# Design review: a minibinder for an Aspergillus But2 domain protein

The target was the ubiquitin 3 binding protein But2 C-terminal domain-containing protein from Aspergillus.

Target sequence: MKLAILVALSTIACATSQSYFVGYDPLKPGPVDPNPFKGLSYGDQFTVARRAQVAPTLYRPKKNPNVLALAPKPPGMALGSVRKATTVDTFEPTRISFACVTDQRGKAVPVNCTVVFEGTQNNHLGIPKIQTAQYTSTPRLQRVDFDGFTNLRALDFTLTEAGKGGMLSQDVTLILDNFGYSVNTN

Starting binder: NSSEVTASELLRIIRFIGRQVKKMPPDSPDRRRASSFLDRLELYYRYLLATGGGDAAAAAADD

Predicted starting complex, target first:
Amino acid sequence: MKLAILVALSTIACATSQSYFVGYDPLKPGPVDPNPFKGLSYGDQFTVARRAQVAPTLYRPKKNPNVLALAPKPPGMALGSVRKATTVDTFEPTRISFACVTDQRGKAVPVNCTVVFEGTQNNHLGIPKIQTAQYTSTPRLQRVDFDGFTNLRALDFTLTEAGKGGMLSQDVTLILDNFGYSVNTN
Amino acid sequence: NSSEVTASELLRIIRFIGRQVKKMPPDSPDRRRASSFLDRLELYYRYLLATGGGDAAAAAADD
């Protein structure tokens, strides 16, 4: 009697996680290029901008000349989307810094705003994660720590109330920097 | 640190975004994106109502 020994070679699929902290300094001002950048695909609503040009009154770290900017598109609202790159399974934002600026006589100055962050998870339930943050026109970008924004395929940003008296965000630019996140690949 | 959104706050946001979407050209890519965003906010609003996630904030707002 011959015993047939089936040797099943199983490949161990290694999930990998890589953390990023993005200050946008390696990118030229203008459209996000390259895109995807560090595992994330940026919507065409975003531009890379020089901090000294778009936020001259904010405190400037010596080594961080560039920021990400989300300006409103007439007649609509500022709505930006960041998605996982096709080479990435999910991502998890941990933090971002932001400020809002409006034009006054050719100079961008800080203005109060509320940002809505929406995380679209890569699960069959389809329940988004929603978090808000308020900026109070300080001379610094305000840090936001994300909570429960796990397993994302997309992170969306918009302004709801900005400027004096909670007016529309039509002339308000959202400044983003110091984006901390991890990406996961299988 | 940021705060969890309450059901009352989310309803105000939904109404604001709904008004902005109505100003956008029909069939535009921007309107489709904003409408999809609004649909997901409405889904989360129903989730908060179903799970009682906004009860404490709603009670505080009534006081």

All structures and binding effects here were computed, not measured, and await experimental testing.

## 1. N1H, M24H, P25L, R40E

In the starting binder, Arg40 formed salt bridges with target Glu118 and Asp156, while Met24 and Pro25 touched target Gly76 and Pro75. Binder Asn1 had no lasting contact.

The design ranked worse and could not be placed reliably on the target. Glutamate facing two carboxylates may have caused repulsion, though the other changes could also have contributed.

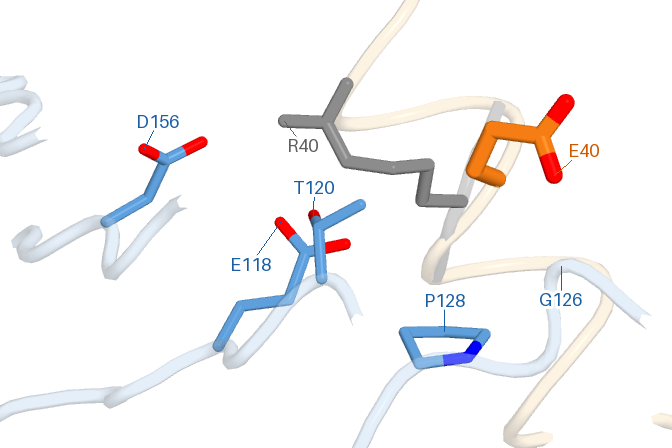
R40E laid onto the earlier pose near target Glu118 and Asp156, with the old side chain gray, the new one orange and target residues blue. The close-ups each come from a single predicted structure, whose polar contacts are dashed; the description keeps to bonds found in a majority of the models.

## 2. R33H, F37I

Binder Arg33 lay against target Gln45 and Leu79, and Phe37 covered target Leu79, Glu118, Asp156 and Thr158.

Predicted binding was essentially unchanged, and the start remained the working design. His33 kept the Leu79 contact, while Ile37 only grazed the surface, suggesting that this pose depended little on the aromatic ring.

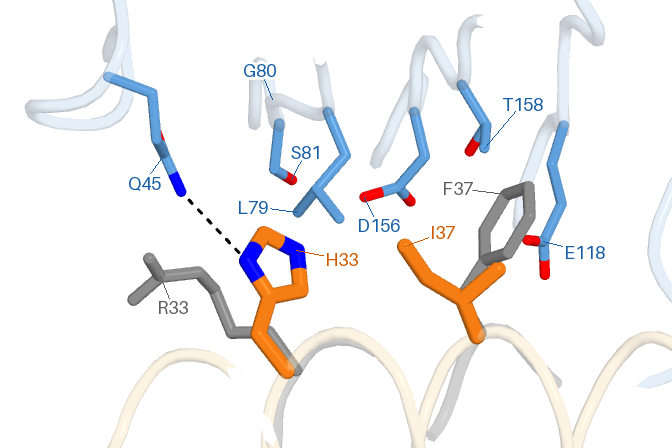
F37I and R33H near target Gln45, Leu79, Glu118 and Thr158.

## 3. Q20Y, P25L

Binder Gln20 and Pro25 rested on a target loop, at Met77 and Pro75 respectively.

The pair was expected to hurt, and no dependable pose emerged. Both designs containing P25L ranked worse, so proline's rigidity may have supported the binder's loop, but that change was never tested alone.

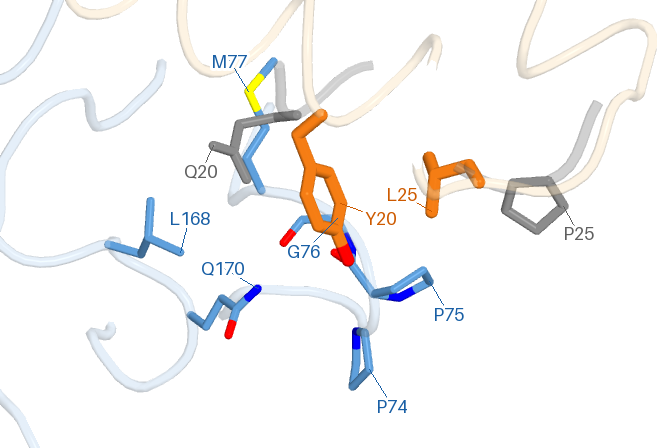
Q20Y and P25L laid onto the earlier pose near target Pro75, Gly76 and Met77.

## 4. L43A, Y44H

On the binder's second helix, Leu43 touched target Ile127, and Tyr44 met target Pro128 and Ile130.

This design ranked about level with the start and was not kept. Ala43 lost contact, while His44 touched target Ile127 and Ile130 and hydrogen-bonded to the Pro128 backbone. Either the leucine mattered little or the new contacts offset its loss.

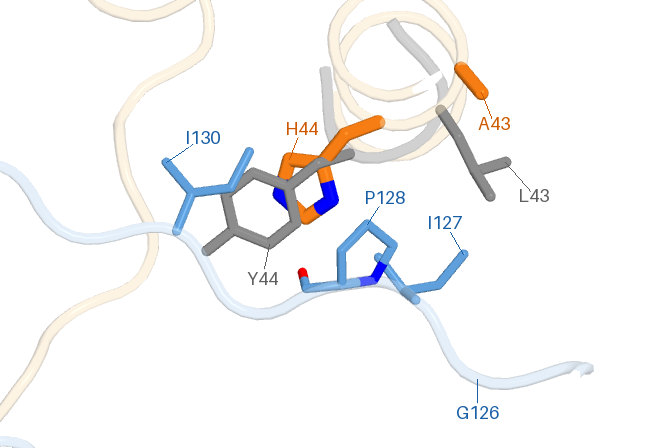
Y44H and L43A near target Ile127, Pro128 and Ile130.

## 5. F16W, I17L, R33K, L43A

On the binder's first helix, Phe16 contacted target Thr160 and Leu168, and Ile17 touched target Met77. On the second, Arg33 met target Gln45 and Leu79, and Leu43 met target Ile127.

The result was predicted to bind far more tightly and became the working design. The pose shifted, placing Trp16 against target Pro75, Thr160 and Glu161, Leu17 against target Pro75 and Gly76, and Lys33 against target Met77. Binder Ala43 had no steady partner, and Glu4 gained a salt bridge to target Lys129 while approaching the like-charged Asp147. Tryptophan's broader ring plausibly helped, but no single change can be credited.

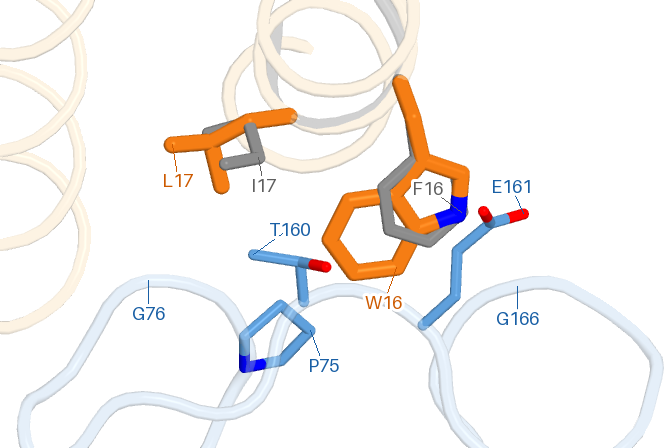
F16W and I17L near target Pro75, Thr160 and Glu161, with the old binder laid onto the new pose.

## 6. R12L, K33R, A34Q, F37W

Binder Arg12 formed a salt bridge with target Glu161. Lys33 touched target Met77, Ala34 touched target Gly76, and Phe37 spanned target Gly76, Val116, Glu118 and Thr158.

These changes were computed to be strongly unfavorable, leaving no well-defined pose. Leucine could not keep the salt bridge, and the larger glutamine and tryptophan together may have crowded the target's loop.

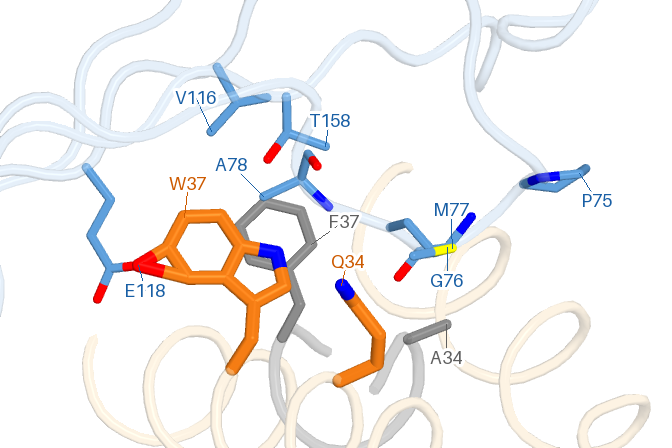
F37W and A34Q near target Gly76, Val116, Glu118 and Thr158.

## 7. L17V, A34F

Binder Leu17 sat against target Pro75 and Gly76, and binder Ala34 also touched Gly76.

The design was predicted to bind better, and both changes entered the working design. Phe34 covered target Met77, Ala78 and Leu79, while Val17 met target Met77 and Thr160. Binder Trp16 and Gln20 traded target Pro75 for Met77, Ile13 regained target Val116, and Glu4 no longer sat near target Asp147. The ring probably suited this hydrophobic patch, with the smaller valine perhaps making room.

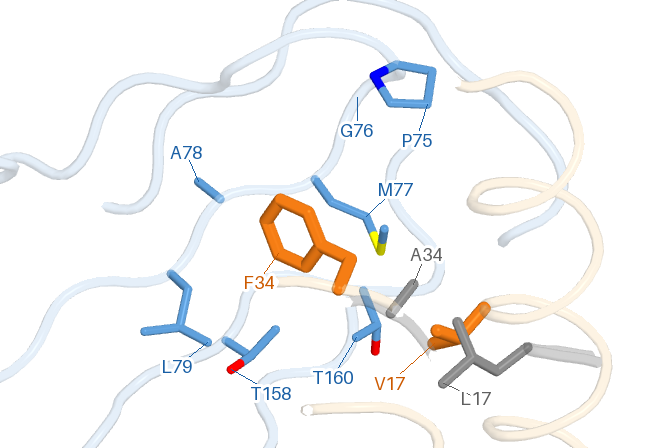
A34F and L17V near target Met77, Ala78, Leu79 and Thr160.

## 8. R12Y, I13T

Binder Arg12 paired with target Glu161, and Ile13 nestled among target Thr114, Val116, Thr132 and Thr160.

Predicted binding was much weaker than for the working design. Tyr12 hydrogen-bonded to Glu161, Thr13 only brushed Val116, and binder Glu9 lost its hydrogen bond to target Thr132. Giving up both a charge pair and nonpolar bulk was the likely cost.

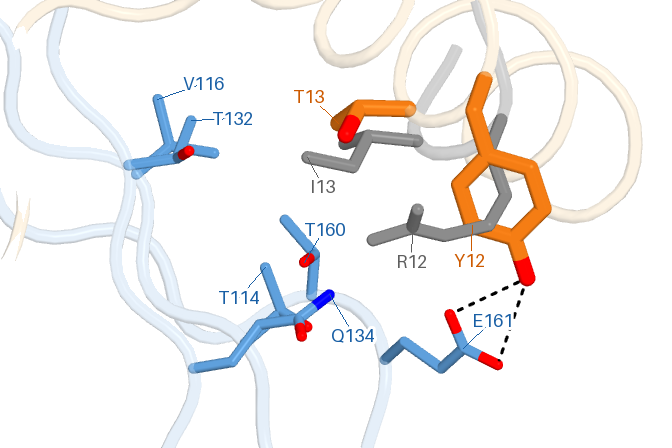
I13T and R12Y near target Val116, Thr132, Thr160 and Glu161.

## 9. E9L, V17R, R19N, F34I

Binder Glu9 hydrogen-bonded to target Thr132, Val17 touched target Met77 and Thr160, and Phe34 lay across target Met77 to Leu79. Binder Arg19 had no regular partner.

This design ranked far worse, and its placement was uncertain. A long, charged arginine in valine's compact site was one plausible cause, alongside the loss of the ring and the hydrogen-bonding glutamate.

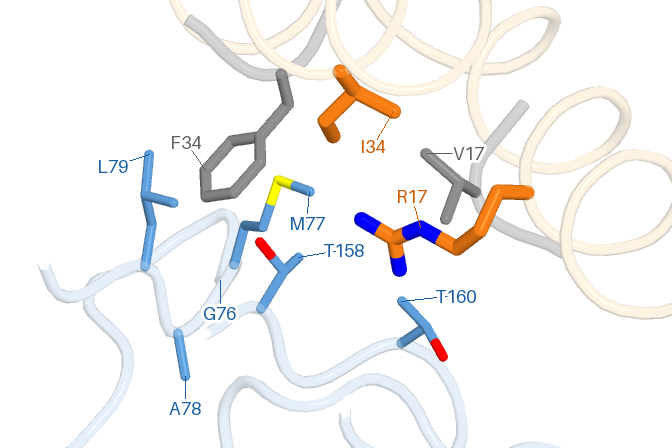
F34I and V17R near target Met77, Ala78, Leu79 and Thr160.

## 10. W16F, F34A, A43L, A60D

Binder Trp16 contacted target Met77, Thr160, Glu161 and Gly166, hydrogen-bonding to the Gly166 backbone. Phe34 covered target Met77 to Leu79, while binder Ala43 and Ala60 made no lasting contact.

The combination was expected to hurt considerably. Phe16 kept only Thr160, and Ala34 scarcely reached Met77 and Leu79. Leu43 regained target Ile127, and Asp60 remained unengaged. Reduced aromatic coverage probably outweighed the packing gained elsewhere.

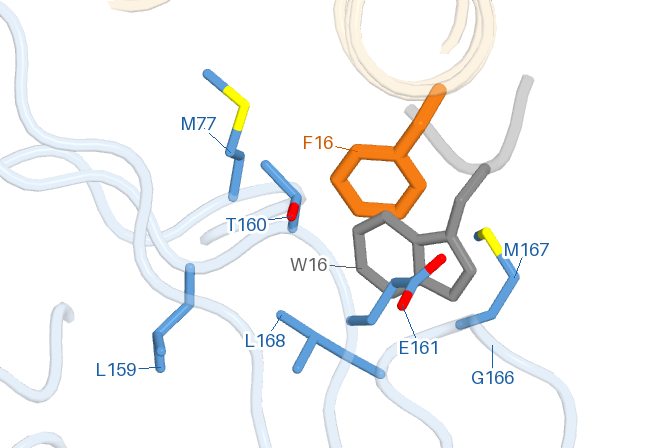
W16F near target Met77, Thr160, Glu161 and Gly166.

## 11. W16F, R19E, M24I, R31Y

Binder Trp16 held its hydrogen bond to target Gly166, and Met24 skimmed target Pro75 and Met77. Binder Arg19 and Arg31 lacked steady contacts.

The design was predicted to bind more weakly. Phe16 still touched target Thr160, Glu161 and Gly166 but lost Met77 and the hydrogen bond, while Ile24 reached target Leu168. Phenylalanine lacks tryptophan's ring NH, which may explain part of the decline.

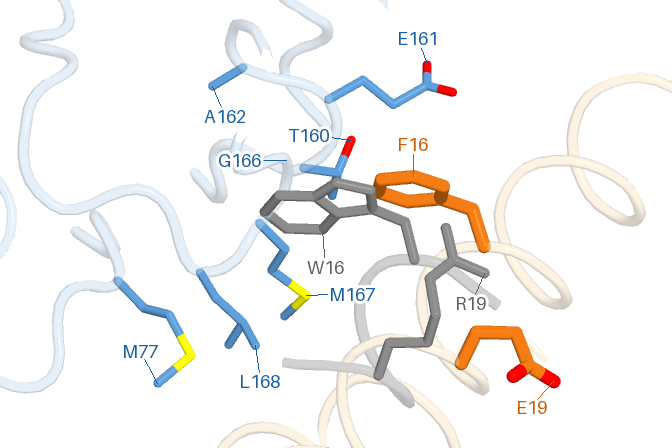
W16F and R19E near target Thr160, Glu161, Gly166 and Leu168.

## 12. W16Y, L41Y

Binder Trp16 bridged target Met77 and the Gly166 loop, while Leu41 lightly touched target Val116 and Ile130.

The pair ranked far worse. Tyr16 hydrogen-bonded to the backbone of target Ala162 instead of Gly166 and lost Met77. Tyr41 packed against Val116 and Ile130 and hydrogen-bonded to target Glu118. Binder Val5, Glu9 and Ile13 all lost target Thr132, suggesting that the new bonds came at the expense of the first helix's fit.

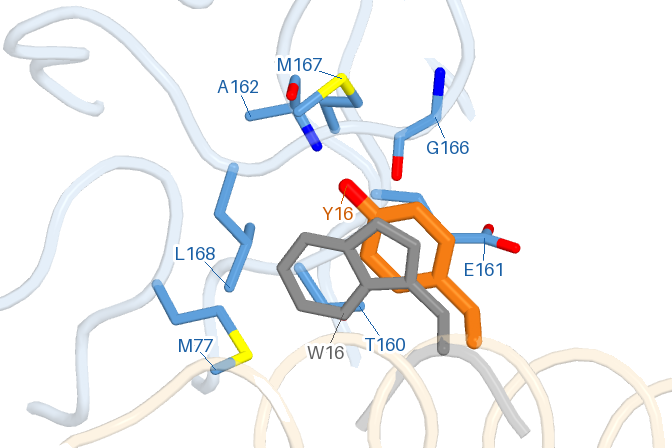
W16Y near target Met77, Thr160, Ala162 and Gly166.

## 13. I13Q, Y44F

Binder Ile13 occupied the site around target Val116, and Tyr44 leaned on target Ile127 and Ile130.

Much weaker binding was predicted. Phe44 kept both contacts, whereas Gln13 exchanged isoleucine's packing for hydrogen bonds to target Thr160 and Glu161. As in design 8, a polar residue seemed a poor substitute at position 13.

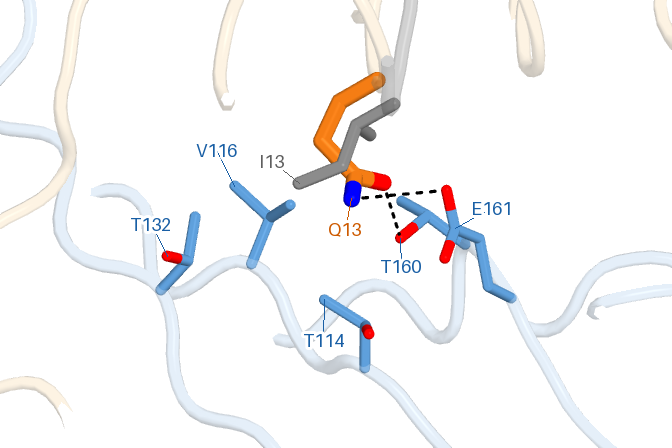
I13Q near target Thr114, Val116, Thr160 and Glu161.

## 14. F34A, F37M

Binder Phe34 covered target Met77 to Leu79, and Phe37 reached target Leu79, Val116, Glu118, Thr158 and Thr160.

Removing both rings was computed to be highly unfavorable. The pose shifted, Ala34 made only glancing contact, and Met37 kept just Thr158. Lost hydrophobic packing was the likely reason. Design 2 had tolerated isoleucine at 37 in the earlier pose, so that position's share remained unclear.

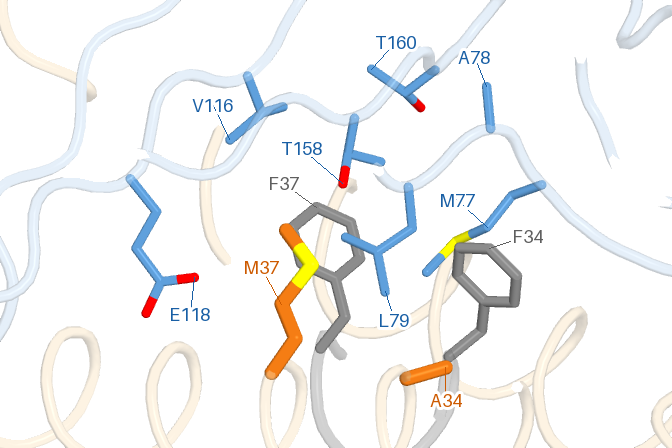
F37M and F34A near target Met77, Leu79, Val116 and Thr158.

## 15. W16L, K33V

Binder Trp16 lay against target Met77, Thr160, Glu161 and Gly166, while Lys33 just reached target Leu79.

This design was predicted to bind far worse. Leu16 retained only Glu161, Val33 stayed marginal, and binder Glu9 gained a hydrogen bond to target Gln134. Losing tryptophan's broad surface and backbone hydrogen bond probably dominated.

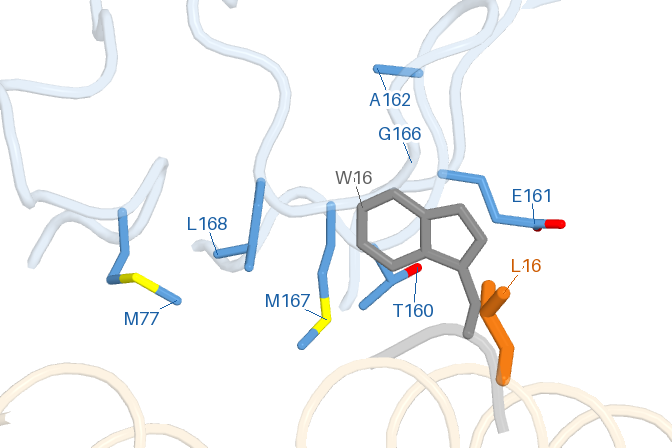
W16L near target Met77, Thr160, Glu161 and Gly166.

## Final design and what the predictions favor

Design 7 was the best overall and ranked far better than the start, carrying F16W, I17V, R33K, A34F and L43A.

Final binder: NSSEVTASELLRIIRWVGRQVKKMPPDSPDRRKFSSFLDRLEAYYRYLLATGGGDAAAAAADD

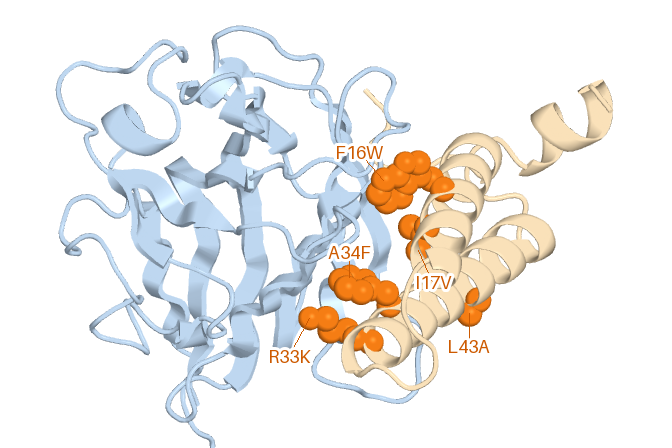
The final complex, with the target pale blue, the binder pale orange and side chains that differ from the start as orange spheres.

The predictions favor a largely nonpolar binder face over the target's strands and Met77 loop. On the first helix, that means Ile13 against target Val116, a compact Val17 beside target Met77, and Trp16 donating a hydrogen bond to the target's Gly166 backbone. On the second, it means aromatic Phe34 over target Met77 to Leu79, with Phe37 alongside. At the edges, binder Arg12 and Arg40 paired with target Glu161 and Glu118, binder Glu9 hydrogen-bonded to target Thr132, and binder Tyr44 and Tyr47 covered target Ile127.

Because changes always came in groups, these preferences are inferences. The predictions argue against polar residues at binder position 13, smaller replacements for Trp16 or Phe34, and removing the positive charges that face target glutamates. They favor preserving the central packing over trading it for new hydrogen bonds.